Side-chain recognition between a minibinder and ribonuclease VapC

The binder covers a mostly helical surface of the bacterial ribonuclease VapC, where a tryptophan, leucines, alanines and threonines lie among acidic side chains. The binder itself is a helical miniprotein of 78 residues.

Target sequence: MKAFIDTNVLIYWVDDSARADVVEQLLAQEAVISVQVLNEFANVLRRKRAMALPDVEALCTTLIDTCDVLNLSVRTHQTALTLMARYNLSVYDANIVAAAALSDCAVLYSEDMQDGLNIKLPGPTSANALVIRNPFRA

Starting binder sequence: SEEERKRPLKRSNLEALFEAVRAVPDNGGGADGAKAPFEESLVRSLRENGISPADEARVVATYSILFDLLLARRLRSQ

Computed backbone of the complex, before any changes:
């Protein structure tokens, strides 16, 4: 089952040992991220953690090699605008949700979005349903 | 498939890395004893999957850095 990992979950991979175990379990499955997530991840590591560039490069290279990394497109942007209106999401959150939904992910793991929110893309099929989960909630 | 070949690291290699880091005692002793066997197994896996020597060197160097980084993370959180 494909699952999209948001930056605010992925960052715990390097920060907290208890939550890092959860992230490692997610990464051991068929994990999906986007170039937006990679860029945000690298920025947080550099700015907030003052991590040396070779270490940031190693983490990002590992994600590129082991995850399905999605590009962002005009379609992703247009879908995001529709989702902003329908689900009252910020533009940045809506772009994450749009990328996940358009790639046939069943789950989007995020700490900051509404846990349990069901997302459906406009269109004739319900096969594009996506649920947002916080992987750290008991 | 062709998609799996453009990813030189496999999920099983990532799982093996996590296990190798976990095998190091909480005081950090014996880290080289866990790292070297993991790296040897990684090289073997890459060669079995037909990874080029240039990509092999890059992947081994990447995972070596990642081992050290994840171990340091674990030891900080003790």
């Amino acid at each position: 089952m494909k699952a999209f990992i948001d930056t605010n979950v992925l960052i715990y991979w390097v920060d907290d040992s208890a939550r890092a175990d959860v992230v490692e379990q997610l990464l051991a499955q068929e994990a999906v991220i986007s170039v937006q997530v990679l860029n945000e991840f690298a920025n947080v590591l550099r700015r907030k953690r003052a991590m040396a560039l070779p270490d940031v490069e190693a983490l990002c290279t590992t994600l590129i090699d082991t995850c399905d990394v999605l590009n962002l497109s005009v379609r992703t942007h247009q879908t995001a605008l529709t989702l902003m209106a329908r689900y009252n999401l910020s533009v940045y959150d809506a772009n994450i949700v749009a990328a996940a939904a358009l790639s046939d992910c069943a789950v989007l793991y995020s700490e900051d979005m509404q846990d349990g929110l069901n997302i459906k893309l406009p269109g004739p099929t319900s096969a594009n349903a996506l649920v947002i989960r916080n992987p750290f909630r008991a | 498939s062709e998609e799996e070949r453009k990813r030189p690291l496999k999920r099983s290699n990532l799982e093996a890395l996590f296990e190798a880091v976990r095998a190091v005692p909480d005081n950090g002793g014996g880290a080289d004893g866990a790292k070297a066997p993991f790296e040897e197994s990684l090289v073997r896996s890459l060669r079995e999957n037909g990874i080029s020597p240039a990509d092999e060197a890059r992947v081994v160097a990447t995972y070596s850095i990642l081992f050290d980084l994840l171990l340091a993370r674990r030891l900080r959180s003790q």

At the outset, binder helix 1 meets target residues including W13, E24, A28 and D65, while helix 3 lies against W13 and the stretch from D55 to D65. Every structure and effect described here is a computational prediction, not a measurement. Each round is compared with the parent sequence, the best design up to that point, and all mutations are in the binder.

Round 1. The R22->V variant's engagement with the target likely fades sharply. In helix 1, R22 only grazes target E24, yet with valine the binder cannot be placed reliably. So light a contact hardly explains the loss, though a long, positive side chain may suit this acidic neighbourhood. The parent keeps R22.

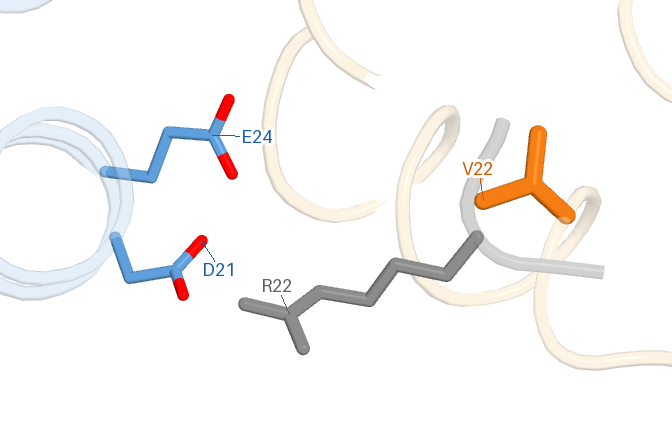
R22->V overlaid on the parent's pose near target D21 and E24, with the old side chain gray, the new one orange and target residues blue. In every panel, a dashed line is a polar contact in that particular model; only those that persist from model to model count as bonds in the text.

Round 2. Introducing L66->F + L69->F into the binder lowers its predicted affinity. These helix 3 leucines share target L59, with L66 also meeting target W13 and T62, and L69 meeting D55. The variant has no dependable docking arrangement and is set aside. The rings may be too bulky, but neither can be blamed individually.

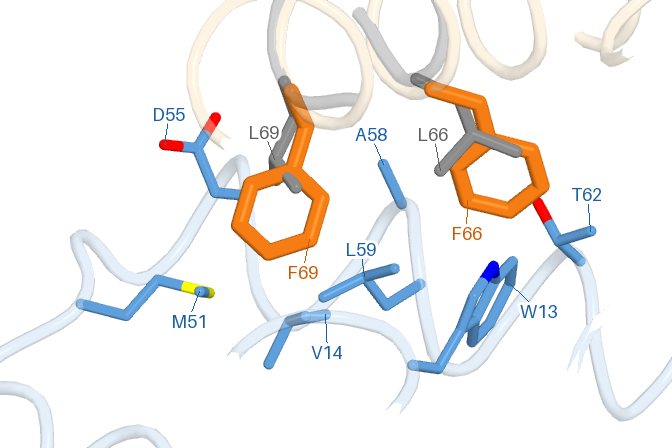
L66->F + L69->F overlaid on the parent's pose, near target W13, D55, L59 and T62.

Round 3. Bottom line on F18->R: poorer predicted binding. From helix 1, F18 rests against target W13 and E24, whereas arginine leaves the binding geometry uncertain. A possible charge pair with E24 apparently cannot replace a nonpolar ring beside the tryptophan. F18 stays.

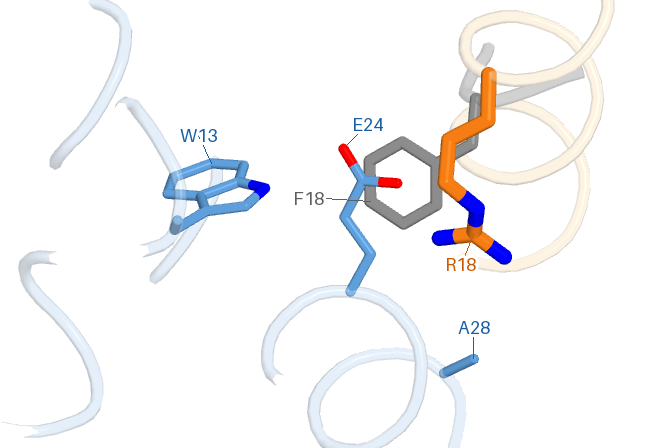
F18->R with target W13, E24 and A28.

Round 4. The complex bearing R22->K is likely about as tight as the parent's. Lysine brushes target D21 as well as E24, and binder R58 loses its salt bridge to target D65. Set beside valine, this suggests that either long, positive side chain serves at position 22. The parent sequence stands.

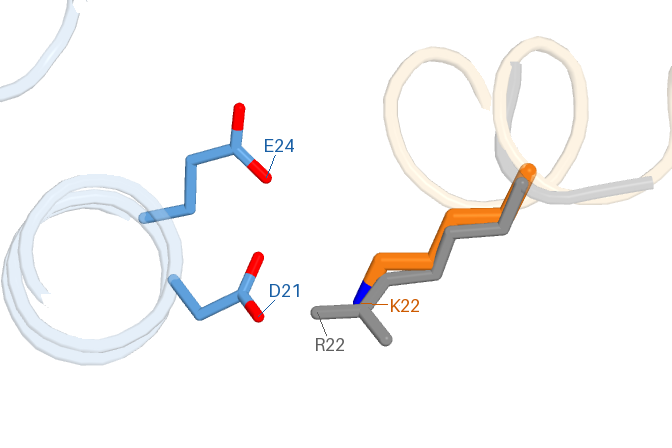
R22->K with target D21 and E24.

Round 5. In the T62->V + L66->Y variant, the modelled bond with the target is weaker than in the parent. Binder T62, in helix 3, lies against target A58 and T61, a turn from L66 and its largely nonpolar contacts. The variant's placement is unreliable, and it is dropped. Removing the threonine hydroxyl or crowding the leucine site could each be responsible.

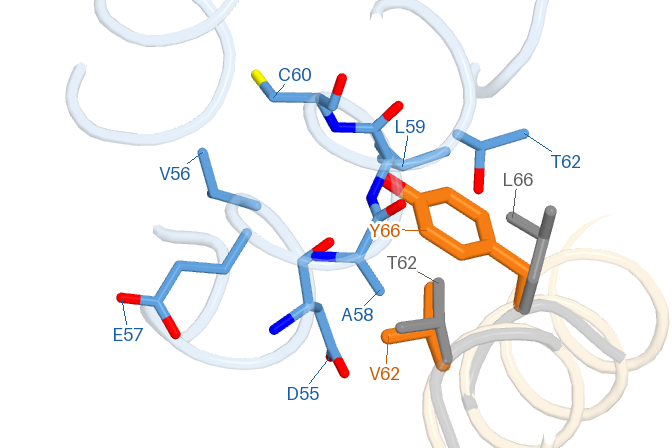
T62->V + L66->Y overlaid on the parent's pose, near target A58, L59 and T62.

Round 6. The E40->R variant is expected to bind on par with the parent. Neither side chain at this helix 2 position keeps contact with the target, which may be why charge reversal is tolerated. The salt bridge from binder R58 to target D65 again disappears without evident cost. The mutation is not retained.

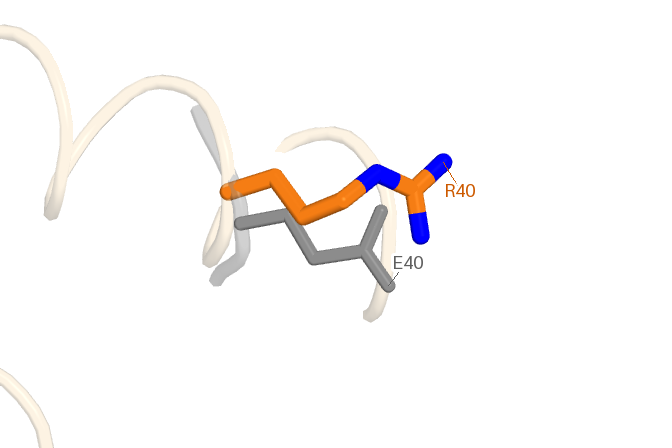
E40->R, with no target residue close enough to draw.

Round 7. The E15->V + G33->A variant's engagement with the target likely intensifies. In helix 1, valine meets target A28 as glutamate did, and may better match its methyl group. Position 33 has no persistent target contact either way, although alanine could steady helix 2. The two effects cannot be separated. Binder L14 loses target L27 and binder R58 its salt bridge, yet this variant becomes the parent sequence.

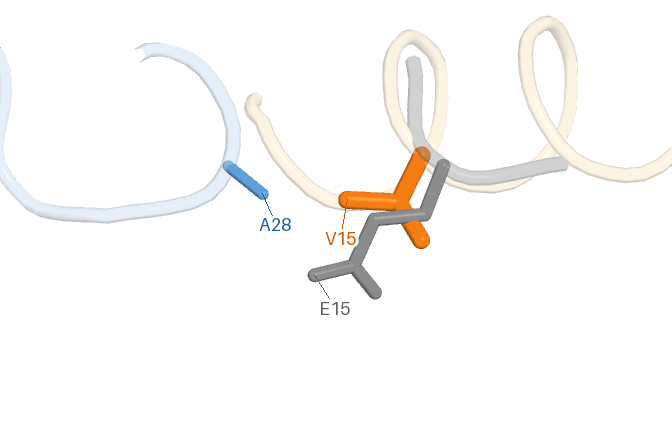
E15->V with target A28.

Round 8. Introducing L69->R greatly lowers the binder's predicted affinity. Leucine sits against target D55 and L59, and its replacement yields no trustworthy bound structure. Arginine could in principle pair with D55, but placing a charge against L59 probably costs more. L69 is kept.

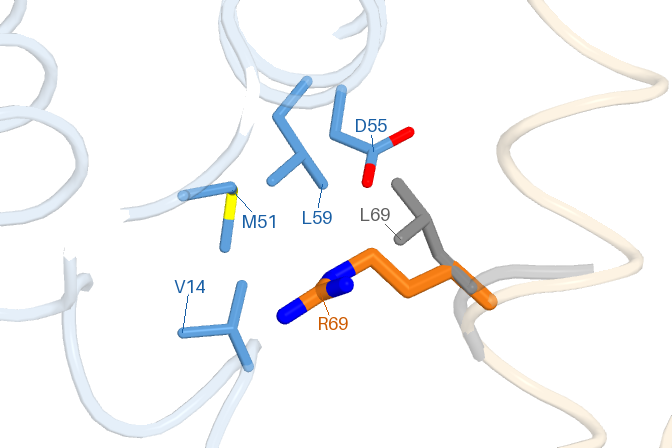
L69->R with target V14, M51, D55 and L59.

Round 9. Bottom line on F18->H + L66->Y: much poorer predicted binding. Both original residues touch target W13, with F18 also reaching target E24 and L27, and L66 reaching target L59 and T62. The variant's contacts cannot be assigned with confidence. More polar rings plausibly disrupt this shared hydrophobic cluster, though each one's part is unknown. Neither is carried forward.

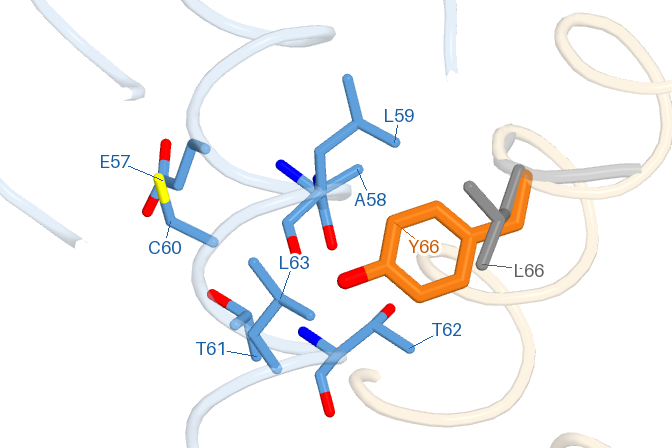
L66->Y overlaid on the parent's pose, near target A58, L59 and T62.

Round 10. The complex bearing L69->M + L70->K is likely far looser than the parent's. Methionine keeps target L59 and trades D55 for M51. Next door in helix 3, lysine replaces packing against target W13 with a hydrogen bond to its backbone and a salt bridge to E24. Binder F18 also loses its packing on W13, and binder R73 its hydrogen bond there. The new polar links seem a poor exchange for the arrangement around the tryptophan, but neither mutation is isolated. Both are dropped.

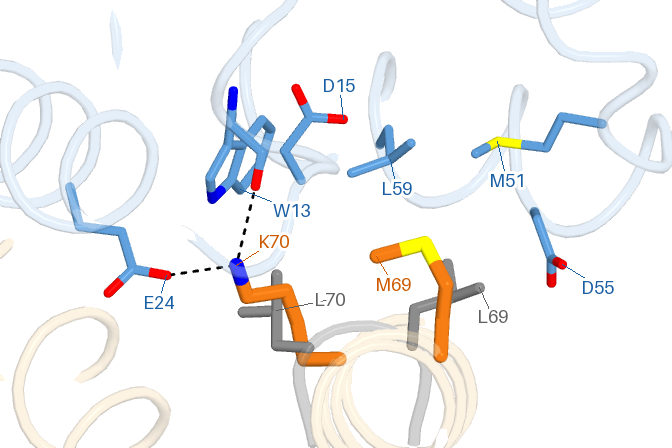
L69->M + L70->K with target W13, E24, M51 and L59.

Round 11. In the Y63->L variant, the modelled bond with the target is much stronger than in the parent. Tyrosine in helix 3 presses against target T62, whereas leucine only skims it. Meanwhile, binder L9 gains packing on that threonine and a hydrogen bond from its own backbone to target D65, and binder R7 bonds to the D65 backbone. The smaller side chain may let helix 1 settle more closely. L63 joins the parent sequence.

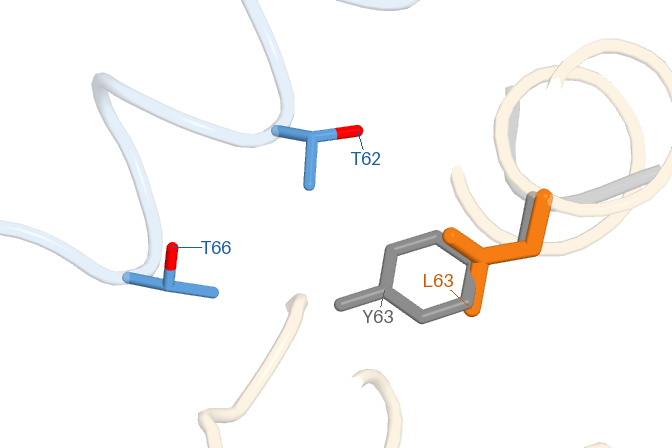
Y63->L with target T62 and T66.

Round 12. The I65->R variant is predicted to show weaker binding than the parent. In helix 3, arginine preserves isoleucine's contacts with target D55 and A58, adds P54 and forms a salt bridge to D55. However, binder R7 and L9 lose their hydrogen bonds to target D65, and binder L66 leaves A58. The local gain may shift the binder unfavorably, and I65 stays.

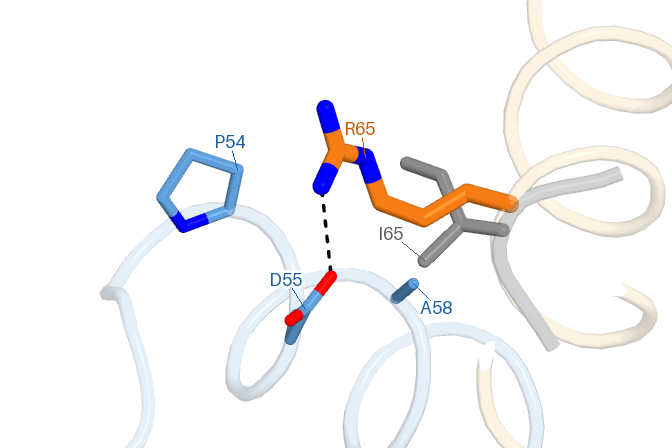
I65->R with target P54, D55 and A58.

Round 13. The K10->Y variant's engagement with the target likely intensifies. In helix 1, lysine scarcely reaches target T66, while tyrosine lies against target D65. Binder R7 gives up D65 and settles along target T66, C67 and D68, and binder L9 leaves target T62. The ring probably offers a broader packing surface here. Y10 enters the parent sequence.

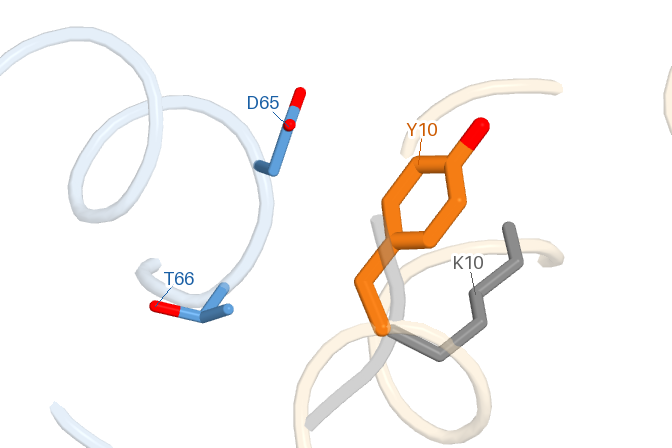
K10->Y with target D65 and T66.

Round 14. Introducing R11->T leaves predicted affinity about where it is. This helix 1 position keeps target A28 and E30 but loses Q29, its hydrogen bond moving from the backbone of Q29 to that of target T66. One polar link appears to substitute for the other. The parent keeps R11.

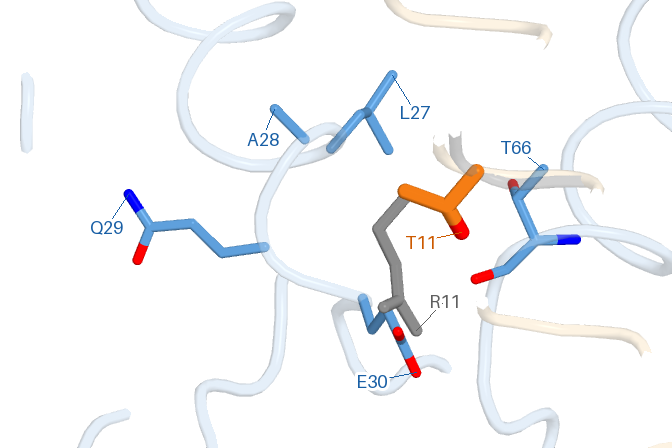
R11->T with target A28, Q29, E30 and T66.

Round 15. Bottom line on P53->A: predicted binding is essentially unaffected. Neither residue at this helix 3 position makes lasting contact with the target, so the interface presumably has little need of proline's rigidity. The parent is unchanged.

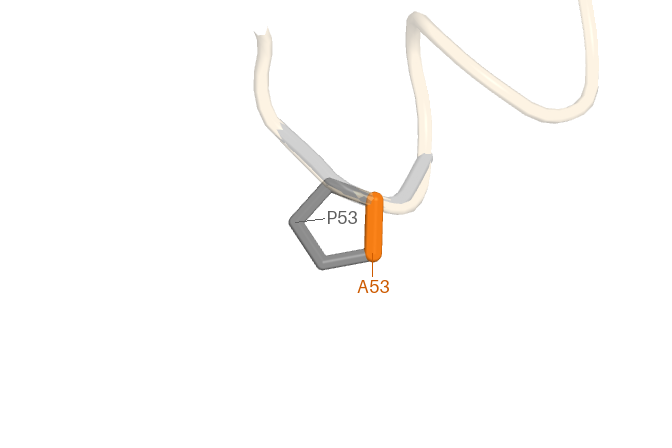
P53->A, with no target residue close enough to draw.

Round 16. The complex bearing V15->I is likely little different in strength from the parent's. Both branched side chains rest on target A28, and the extra carbon finds no new partner. Valine seems sufficient and remains.

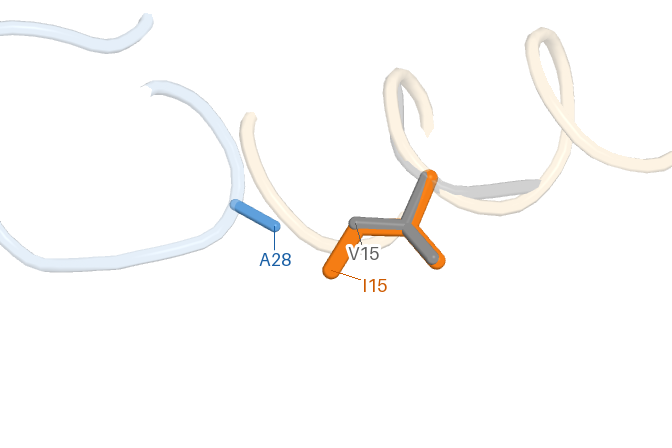
V15->I with target A28.

Round 17. In the V15->I + R76->K variant, the modelled bond with the target is about as strong as in the parent. Isoleucine again meets target A28, while lysine in helix 3 gives up arginine's glancing contact with target V14. That contact appears dispensable. Neither mutation is adopted.

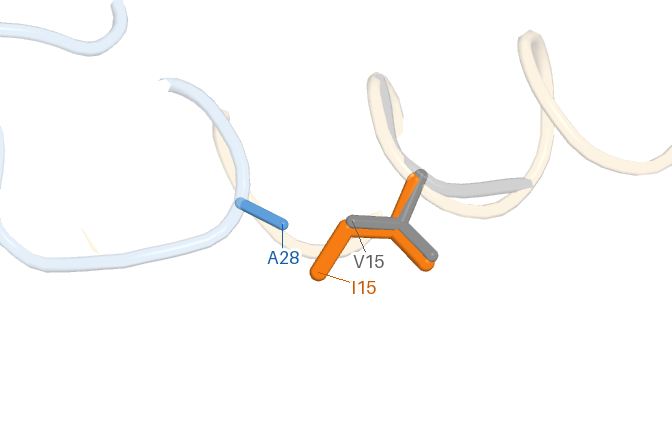
V15->I in the double variant, with target A28.

The best design overall is the round 13 variant, which carries K10->Y + E15->V + G33->A + Y63->L. It is predicted to bind far better than the starting sequence, and its interface is modelled with confidence.

Final binder sequence: SEEERKRPLYRSNLVALFEAVRAVPDNGGGADAAKAPFEESLVRSLRENGISPADEARVVATLSILFDLLLARRLRSQ

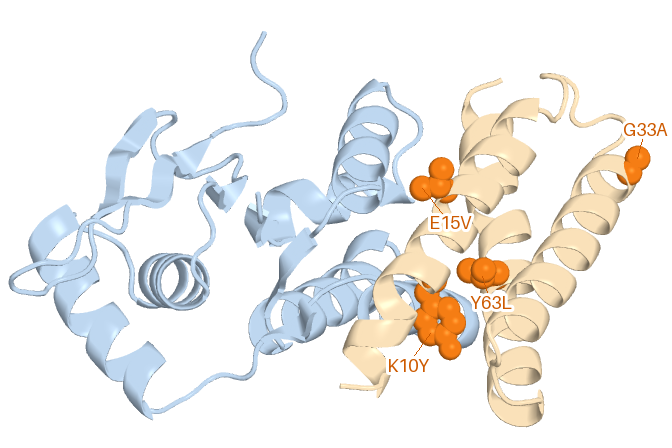
The whole final complex, with the target pale blue, the binder pale orange and side chains that differ from the start as orange spheres.

On this target, the predictions favor a hydrophobic centre over W13 and L59, supplied by a nonpolar ring at binder position 18 and leucines at 66 and 69. Long, positive side chains suit the acidic border: in the final model, binder R22 and R73 both pair with target E24, and R73 also bonds to the W13 backbone. Leucine is strongly preferred to tyrosine at binder position 63, and tyrosine is preferred to lysine at 10, against target D65. Valine or isoleucine at binder position 15 fits target A28, although the gain over glutamate is seen only together with alanine at 33.

The predictions disfavor valine at binder position 22 and arginine at 18, 65 or 69, despite the acidic target residues nearby. Aromatic rings at 66 and 69 and lysine at 70 are also suspect, though they appear only in paired mutations. Overall, the models favor preserving the packing around target W13 and L59 over adding salt bridges.